# Mutating a minibinder against nitroreductase

The target is a nitroreductase from Mycobacteriales.

Target sequence: MSNPLPPIARRLAQQRWVMRTAPVVIPVERAVRRWTDGRMGVLDVVGLPSIEVTVPGRKTGIPRTTSLLYVPRGENFLVLGSNWGSPKHPVWSANLRAADTATVRHKGAQFTVGVTELTGVDRKPAWDLAVEFWPGYEMEYELSGGRQFRMFELRRV

Starting binder sequence: MTKEELRARKTALADAINALLDKADANGGEMSPADQPETIKLLLQLIGTILELRRDFGEKDENAQ

Predicted structure:
């Protein structure tokens, strides 16, 4: 019994109007939260791969939890700081950049991951994999003004 | 609605959204302003239908990979 939403979401994410307008994201997220009594977000219902990543705030040390789409890379989680095509890096990426490890919750299991920021020659293979998985990243890159998204590989330890 | 009616609605809604996306592809890749609110409406109806099937009839959501 296949869910038709993942392929539709991949196609919608390639539409500029989807990335540029809060009118799409806000109503869908609000409806999903209402229908699931706050237990689920859009990523959960659509069936896209997601993780919750907890890492200390870079300045405060207070744990910060963020729900992220991930790109499967073998047994690892590849996450990209596309920030909806904004010219600014997402705050969570600064926190993650400062961390050696983070806590991940995935499919009800919680575990520690090692955090590796992909730099230099390691970037292109990861970028190519990410765009194959989620073509909307190329459109977000263009909308961001060519910002080099921070990319992290999270390895379960 | 019955389980079979909800399944038929799920398929019809997915097909309608894909048709609007196919239309956009055929017309330069961007969805027309007139089709944008219709796509949102259909998407909300599709999500609601999927959630109703899960809640009322126990249908599992199998991840596409």
């Amino acid at each position: 019994m296949s869910n038709p939403l993942p392929p539709i979401a991949r196609r919608l994410a390639q539409q500029r109007w989807v990335m540029r307008t809060a009118p799409v994201v806000i109503p869908v997220e609000r409806a999903v939260r209402r229908w699931t009594d706050g237990r689920m977000g859009v990523l959960d219902v659509v069936g896209l791969p997601s993780i919750e990543v907890t890492v200390p705030g870079r300045k405060t040390g207070i744990p910060r939890t963020t729900s992220l789409l991930y790109v499967p890379r073998g047994e690892n989680f590849l996450v990209l700081g596309s920030n909806w095509g904004s010219p600014k890096h997402p705050v969570w990426s600064a926190n993650l950049r400062a961390a050696d490890t983070a806590t991940v919750r995935h499919k009800g299991a919680q575990f520690t991951v090692g955090v590796t920021e992909l730099t230099g020659v390691d970037r292109k293979p990861a970028w190519d994999l990410a765009v194959e998985f989620w073509p909307g990243y190329e459109m977000e890159y263009e909308l961001s003004g060519g910002r080099q998204f921070r990319m992290f590989e999270l390895r379960r330890v | 609605m019955t389980k079979e009616e909800l399944r038929a609605r799920k398929t019809a809604l997915a097909d309608a959204i894909n048709a609007l996306l196919d239309k956009a592809d055929a017309n330069g890749g961007e969805m027309s302003p007139a089709d944008q609110p219709e796509t949102i409406k259909l998407l909300l109806q599709l999500i609601g239908t999927i959630l109703e099937l899960r809640r009322d009839f126990g249908e599992k959501d199998e991840n596409a990979q």

All structures and binding effects described here are computed predictions, not measurements.

## L to P at position 21, E to K at position 30, K to L at position 60

What do one helix mutation and two loop mutations do to the starting binder?

Result: They are expected to reduce affinity greatly. Binder L21 originally rests against target R11, and binder E30 hydrogen-bonds to the backbone of target R16. The candidate cannot be placed reliably, perhaps because proline disrupts the first helix. The starting binder remains the template, the best design so far.

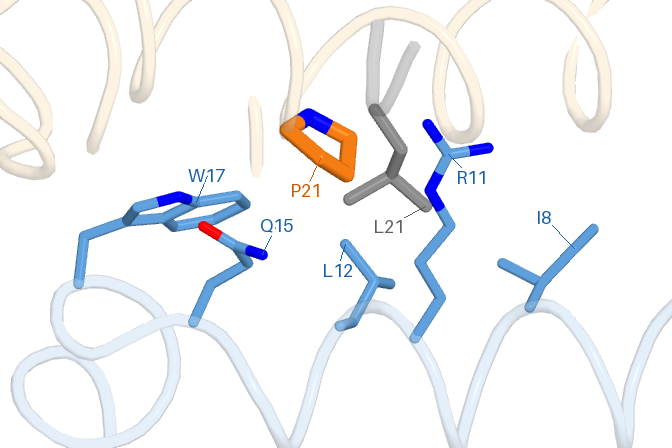
L to P at position 21, with the old side chain gray, the new one orange, and target I8, R11, L12, Q15 and W17 blue. These views use one predicted model apiece and draw its polar contacts as dashes; a bond that most other predictions lack is treated as absent in the text.

## D to F at position 61, E to D at position 62

What happens when the binder's tail gains a ring and a shorter acid?

Result: The pair is expected to enhance affinity and enters the template. Binder D61 hydrogen-bonds to target N3, whereas F61 lies against target V45, a plausible hydrophobic match. Binder E62 only grazes target M1, while D62 hydrogen-bonds to its backbone and also touches target S2. Either mutation could be responsible.

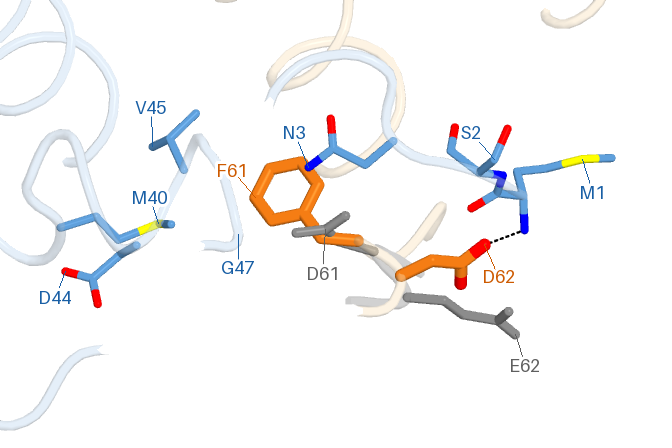
D to F at position 61 and E to D at position 62, with target M1, S2, N3 and V45.

## L to Y at position 21, Q to N at position 36, A to M at position 64

How do two larger side chains and a shorter amide fare?

Result: Predicted affinity falls sharply, so the template stays. In it, binder L21, Q36 and A64 contact target R11, W17 and R10, respectively. Tyrosine may fit poorly in leucine's place, but this candidate has no dependable structure to confirm that.

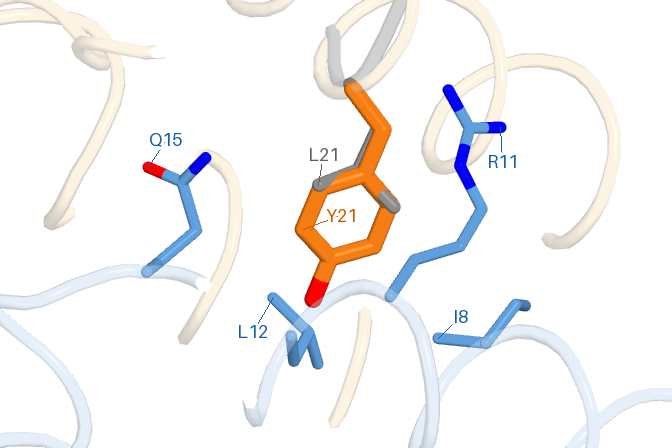
L to Y at position 21, laid onto the earlier pose, with target I8, R11, L12 and Q15.

## E to P at position 30, L to R at position 51

What follows from a loop proline and a charge in the second helix?

Result: This candidate is expected to reduce affinity and is dropped. Binder L51 nestles against target W35, T36 and V45, a largely nonpolar patch that probably suits arginine poorly; R51 finds no lasting partner. Binder P30 lacks glutamate's hydrogen bond to target R16. The binder also shifts, losing contact with target V24, V28 and V32.

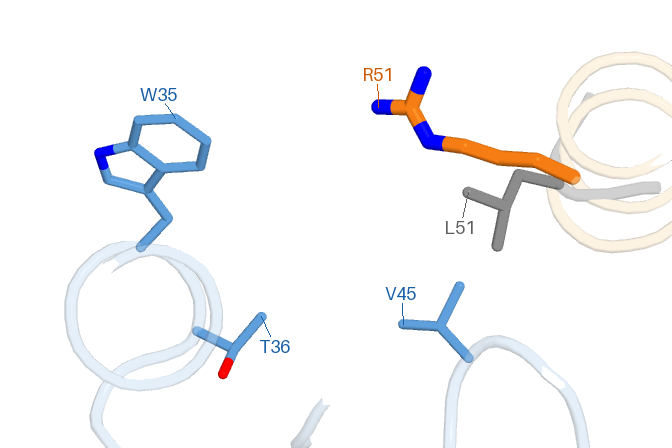
L to R at position 51, with target W35, T36 and V45.

## L to K at position 21

What does lysine do here on its own?

Result: It is expected to reduce affinity severely and is not kept. Binder L21 lies against target R11, while the K21 candidate's position is uncertain. Lysine may repel that arginine, though the proline and tyrosine candidates also fit a broader need for leucine's shape and nonpolar surface.

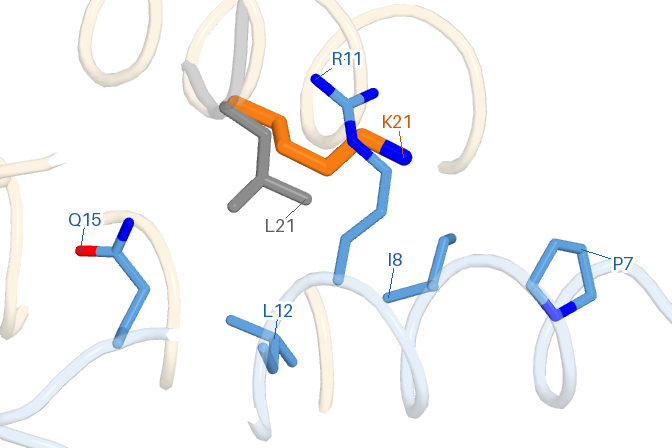
L to K at position 21, laid onto the earlier pose, with target I8, R11, L12 and Q15.

## A to M at position 14, R to H at position 54

What if one side chain lengthens while another shortens?

Result: Enhanced affinity is predicted, and both mutations carry forward. Binder A14 touches target P4, while M14 also reaches target L5 and I8. Binder H54 only brushes target M40, which R54 leans on. The pose shifts, bringing binder L21 and L43 onto target L12 but costing contacts at binder K10 and I17. Neither mutation can be credited alone.

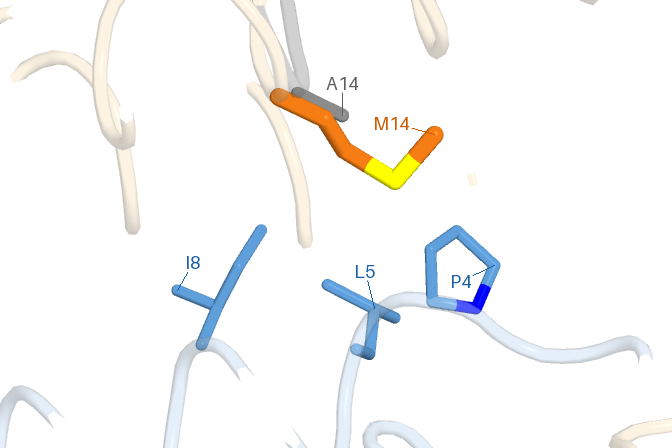
A to M at position 14, with target P4, L5 and I8.

## E to V at position 30, I to V at position 50

How does the binder respond to two valines?

Result: Together they are expected to reduce affinity, leaving the template unchanged. Binder I50 spans target L5 and V45, but V50 keeps only the latter. Binder E30 skims target Q15, R16 and W17, and V30 only Q15. Which loss matters is unclear.

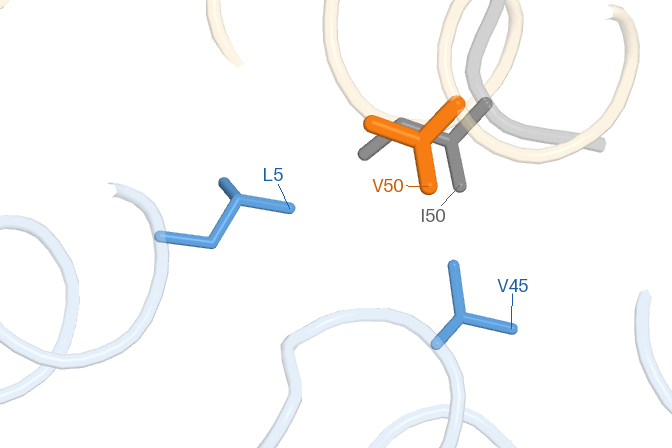
I to V at position 50, with target L5 and V45.

## I to R at position 40, A to S at position 64

What comes of making two nonpolar positions polar?

Result: A large reduction in affinity is expected, and neither mutation is kept. Binder R40 touches target W17 just as I40 does, position 64 stays free, and binder M14 loses target L5. These contacts hardly explain so large a drop; partly burying a charge is one possible cause.

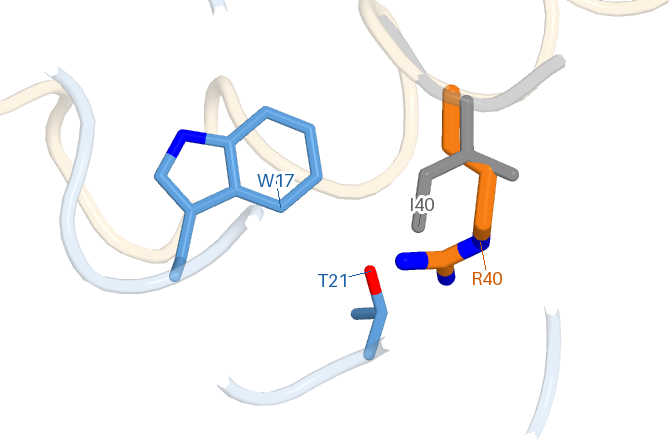
I to R at position 40, with target W17 and T21.

## A to D at position 24

How does an acid at the interface's edge affect the prediction?

Result: The mutation is expected to reduce affinity, so alanine stays. Binder A24 grazes target Q15, whereas D24 has no stable partner. That small difference explains little, though aspartate's lower tendency to form helices may contribute.

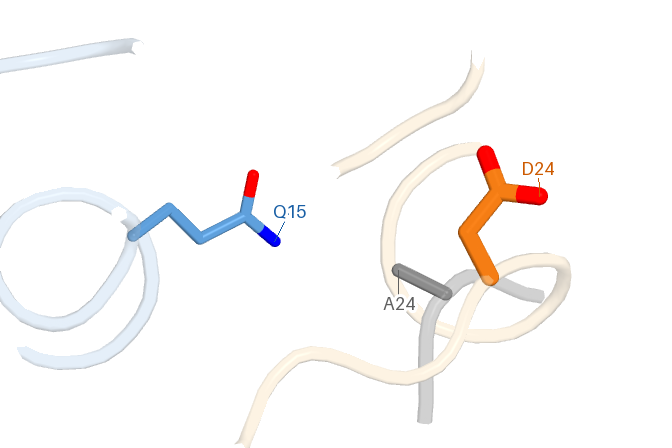
A to D at position 24, with target Q15.

## N to F at position 18, P to E at position 33, I to V at position 50

What do a ring, an acid and a smaller branched residue do together?

Result: They are expected to enhance affinity, giving a new template. Binder N18 touches target I8 and hydrogen-bonds to target R11. F18 trades that bond for packing across target P7, I8 and R11, a plausible but unproven source of the gain. Binder position 33 remains free, and V50 keeps target L5 while losing V45. As the pose shifts, binder K10 and I17 regain their contacts, and binder M14 leaves target L5 and I8.

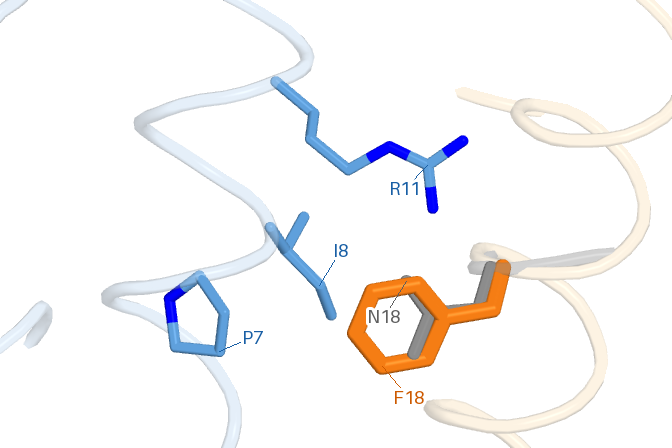
N to F at position 18, with target P7, I8 and R11.

## F to I at position 18, D to S at position 25, L to F at position 46

What if the first helix loses a ring and a charge while the second gains a ring?

Result: Expected affinity drops steeply, and the template stands. Of target P7, I8 and R11, binder I18 retains only I8. Binder S25 replaces a salt bridge to target R11 with a hydrogen bond, and binder F46 keeps target L5 but loses P4. The binder shifts, and new contacts with target V32 and V45 apparently fail to compensate.

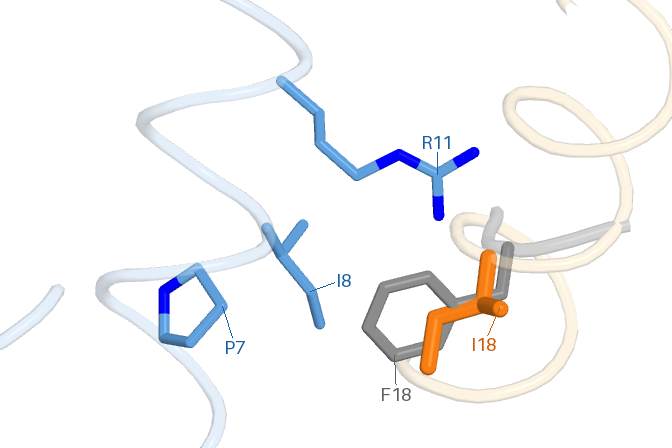
F to I at position 18, with target P7, I8 and R11.

## F to R at position 18, D to N at position 22, L to R at position 43

How does a more positive binding face fare?

Result: It is expected to reduce affinity greatly and is discarded. In the template, binder F18 covers target P7, I8 and R11, binder D22 forms a salt bridge with that arginine, and binder L43 meets target L12. The candidate docks differently, with its R18 at target E142 and L143, its R43 at target W84 and E140, and its N22 unengaged. Added positive charge near target R11 probably disfavors the original site.

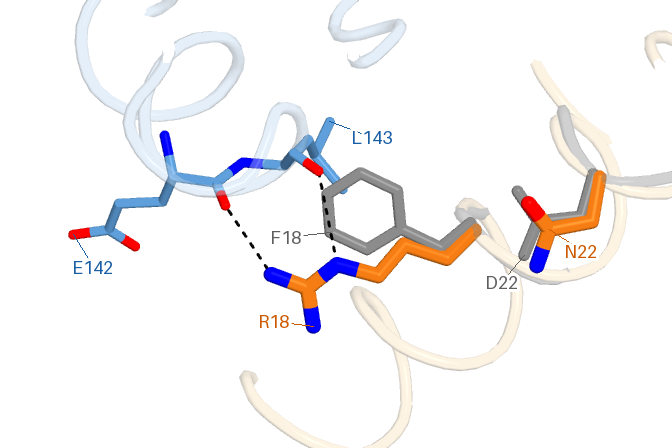
F to R at position 18 and D to N at position 22, with the old binder laid onto the new pose beside target E142 and L143.

## M to A at position 14

What does restoring the original alanine do?

Result: This mutation is expected to enhance affinity and joins the template. Both side chains touch target P4, and binder F18 loses target R11, so the contacts do not explain the gain. Methionine appears unnecessary in this template, despite its part in an earlier favorable pair.

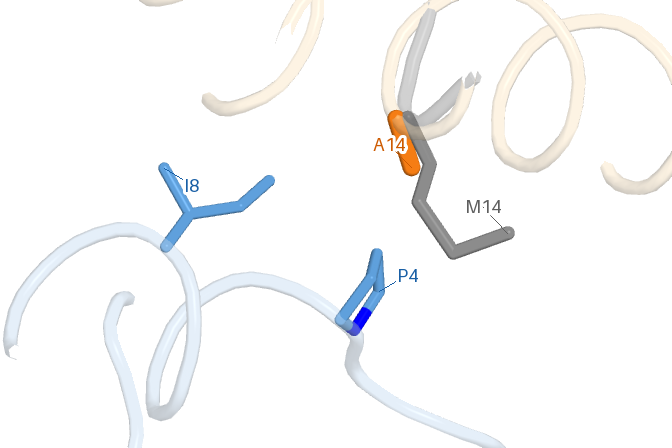
M to A at position 14, with target P4 and I8.

## V to I at position 50, H to R at position 54

What does restoring two original residues in the second helix do?

Result: Reduced affinity is predicted, and neither is retained. Binder I50 adds target P4 to valine's contact with target L5, while binder R54, like H54, only skims target M40. The cost may lie elsewhere: despite some new tail contacts, binder T39 loses target W17, binder L43 loses target L12, and binder F61 loses its backbone hydrogen bond to target N3.

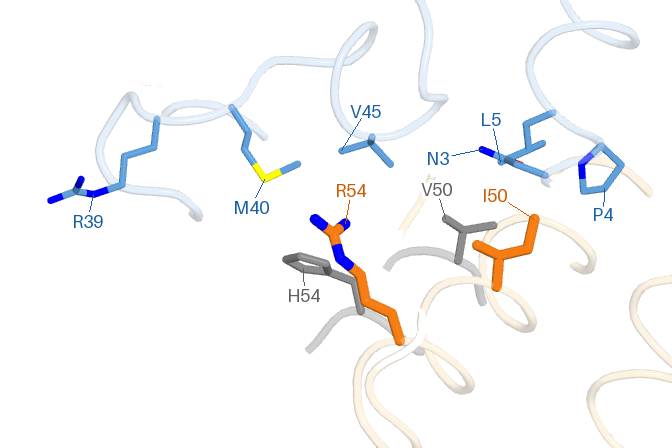
V to I at position 50 and H to R at position 54, with target P4, L5 and M40.

## F to I at position 18, V to F at position 50

What happens when phenylalanine moves from one helix to the other?

Result: The exchange is expected to reduce affinity and is set aside. Binder F50 reaches target N3 and P4 as well as L5, but binder I18 loses target P7. Binder K10 and L43 also lose their partners, so local gains may be outweighed across the interface.

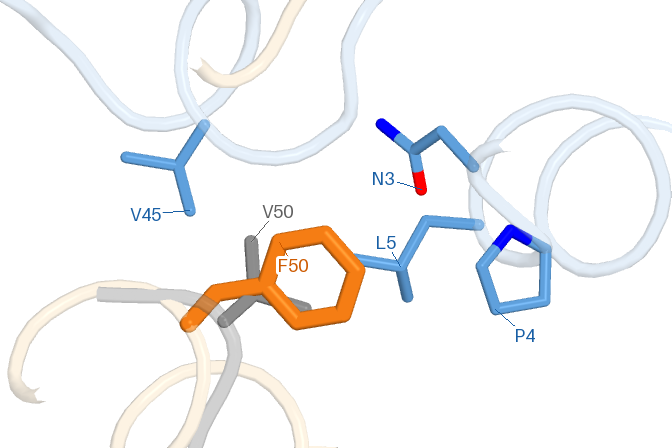
V to F at position 50, with target N3, P4, L5 and V45.

## V to I at position 50, N to L at position 63

How do two more hydrophobic side chains perform?

Result: Predicted affinity declines, and the template is retained. Binder position 50 touches target L5 either way. Binder N63 hydrogen-bonds to the backbone of target N3, whereas L63 rests against target G47. Losing that bond is a plausible cause, though it is not tested separately.

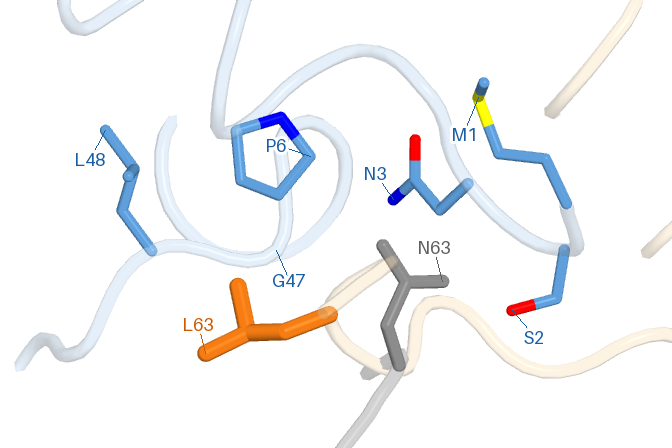
N to L at position 63, with target N3 and G47.

## The final design

The best design is the candidate made by M to A at position 14, and it is expected to enhance affinity greatly over the start. It carries six new residues: F18, E33, V50, H54, F61 and D62.

Final binder sequence: MTKEELRARKTALADAIFALLDKADANGGEMSEADQPETIKLLLQLIGTVLELHRDFGEKFDNAQ

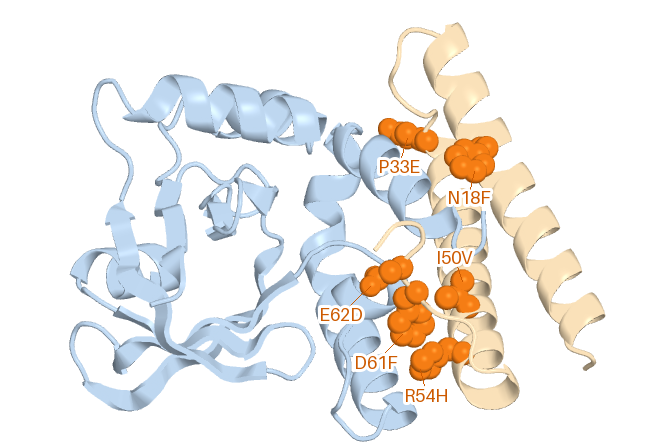
The final complex, with the target pale blue, the binder pale orange and side chains that differ from the start as orange spheres.

## What this target wants from a binder

The predictions favor nonpolar cover for the target's N-terminal helix, from P4 to L12. The binder supplies it with small A14, aromatic F18 and aliphatic I17, L21, L43, L46, I47 and V50. Acidic binder D22 and D25 complement target R11.

Further along, the binder's loop at positions 29 to 31 hydrogen-bonds to target Q15 through W17, and binder M31, Q36, T39 and I40 surround that tryptophan. Hydrophobic binder L51 meets target W35 and V45, and binder F61 meets target M40, D44 and V45. Polar binder K10 and N63 hydrogen-bond to the target backbone at S2 and N3.

The predictions disfavor replacing binder L21, placing aspartate at position 24 and, with F18 present, methionine at position 14. They also disfavor candidates with arginine at positions 18, 40, 43 or 51, neutral residues at 22 or 25, or a larger residue at 50 in the final design. These last preferences are less certain because they come only from combined mutations.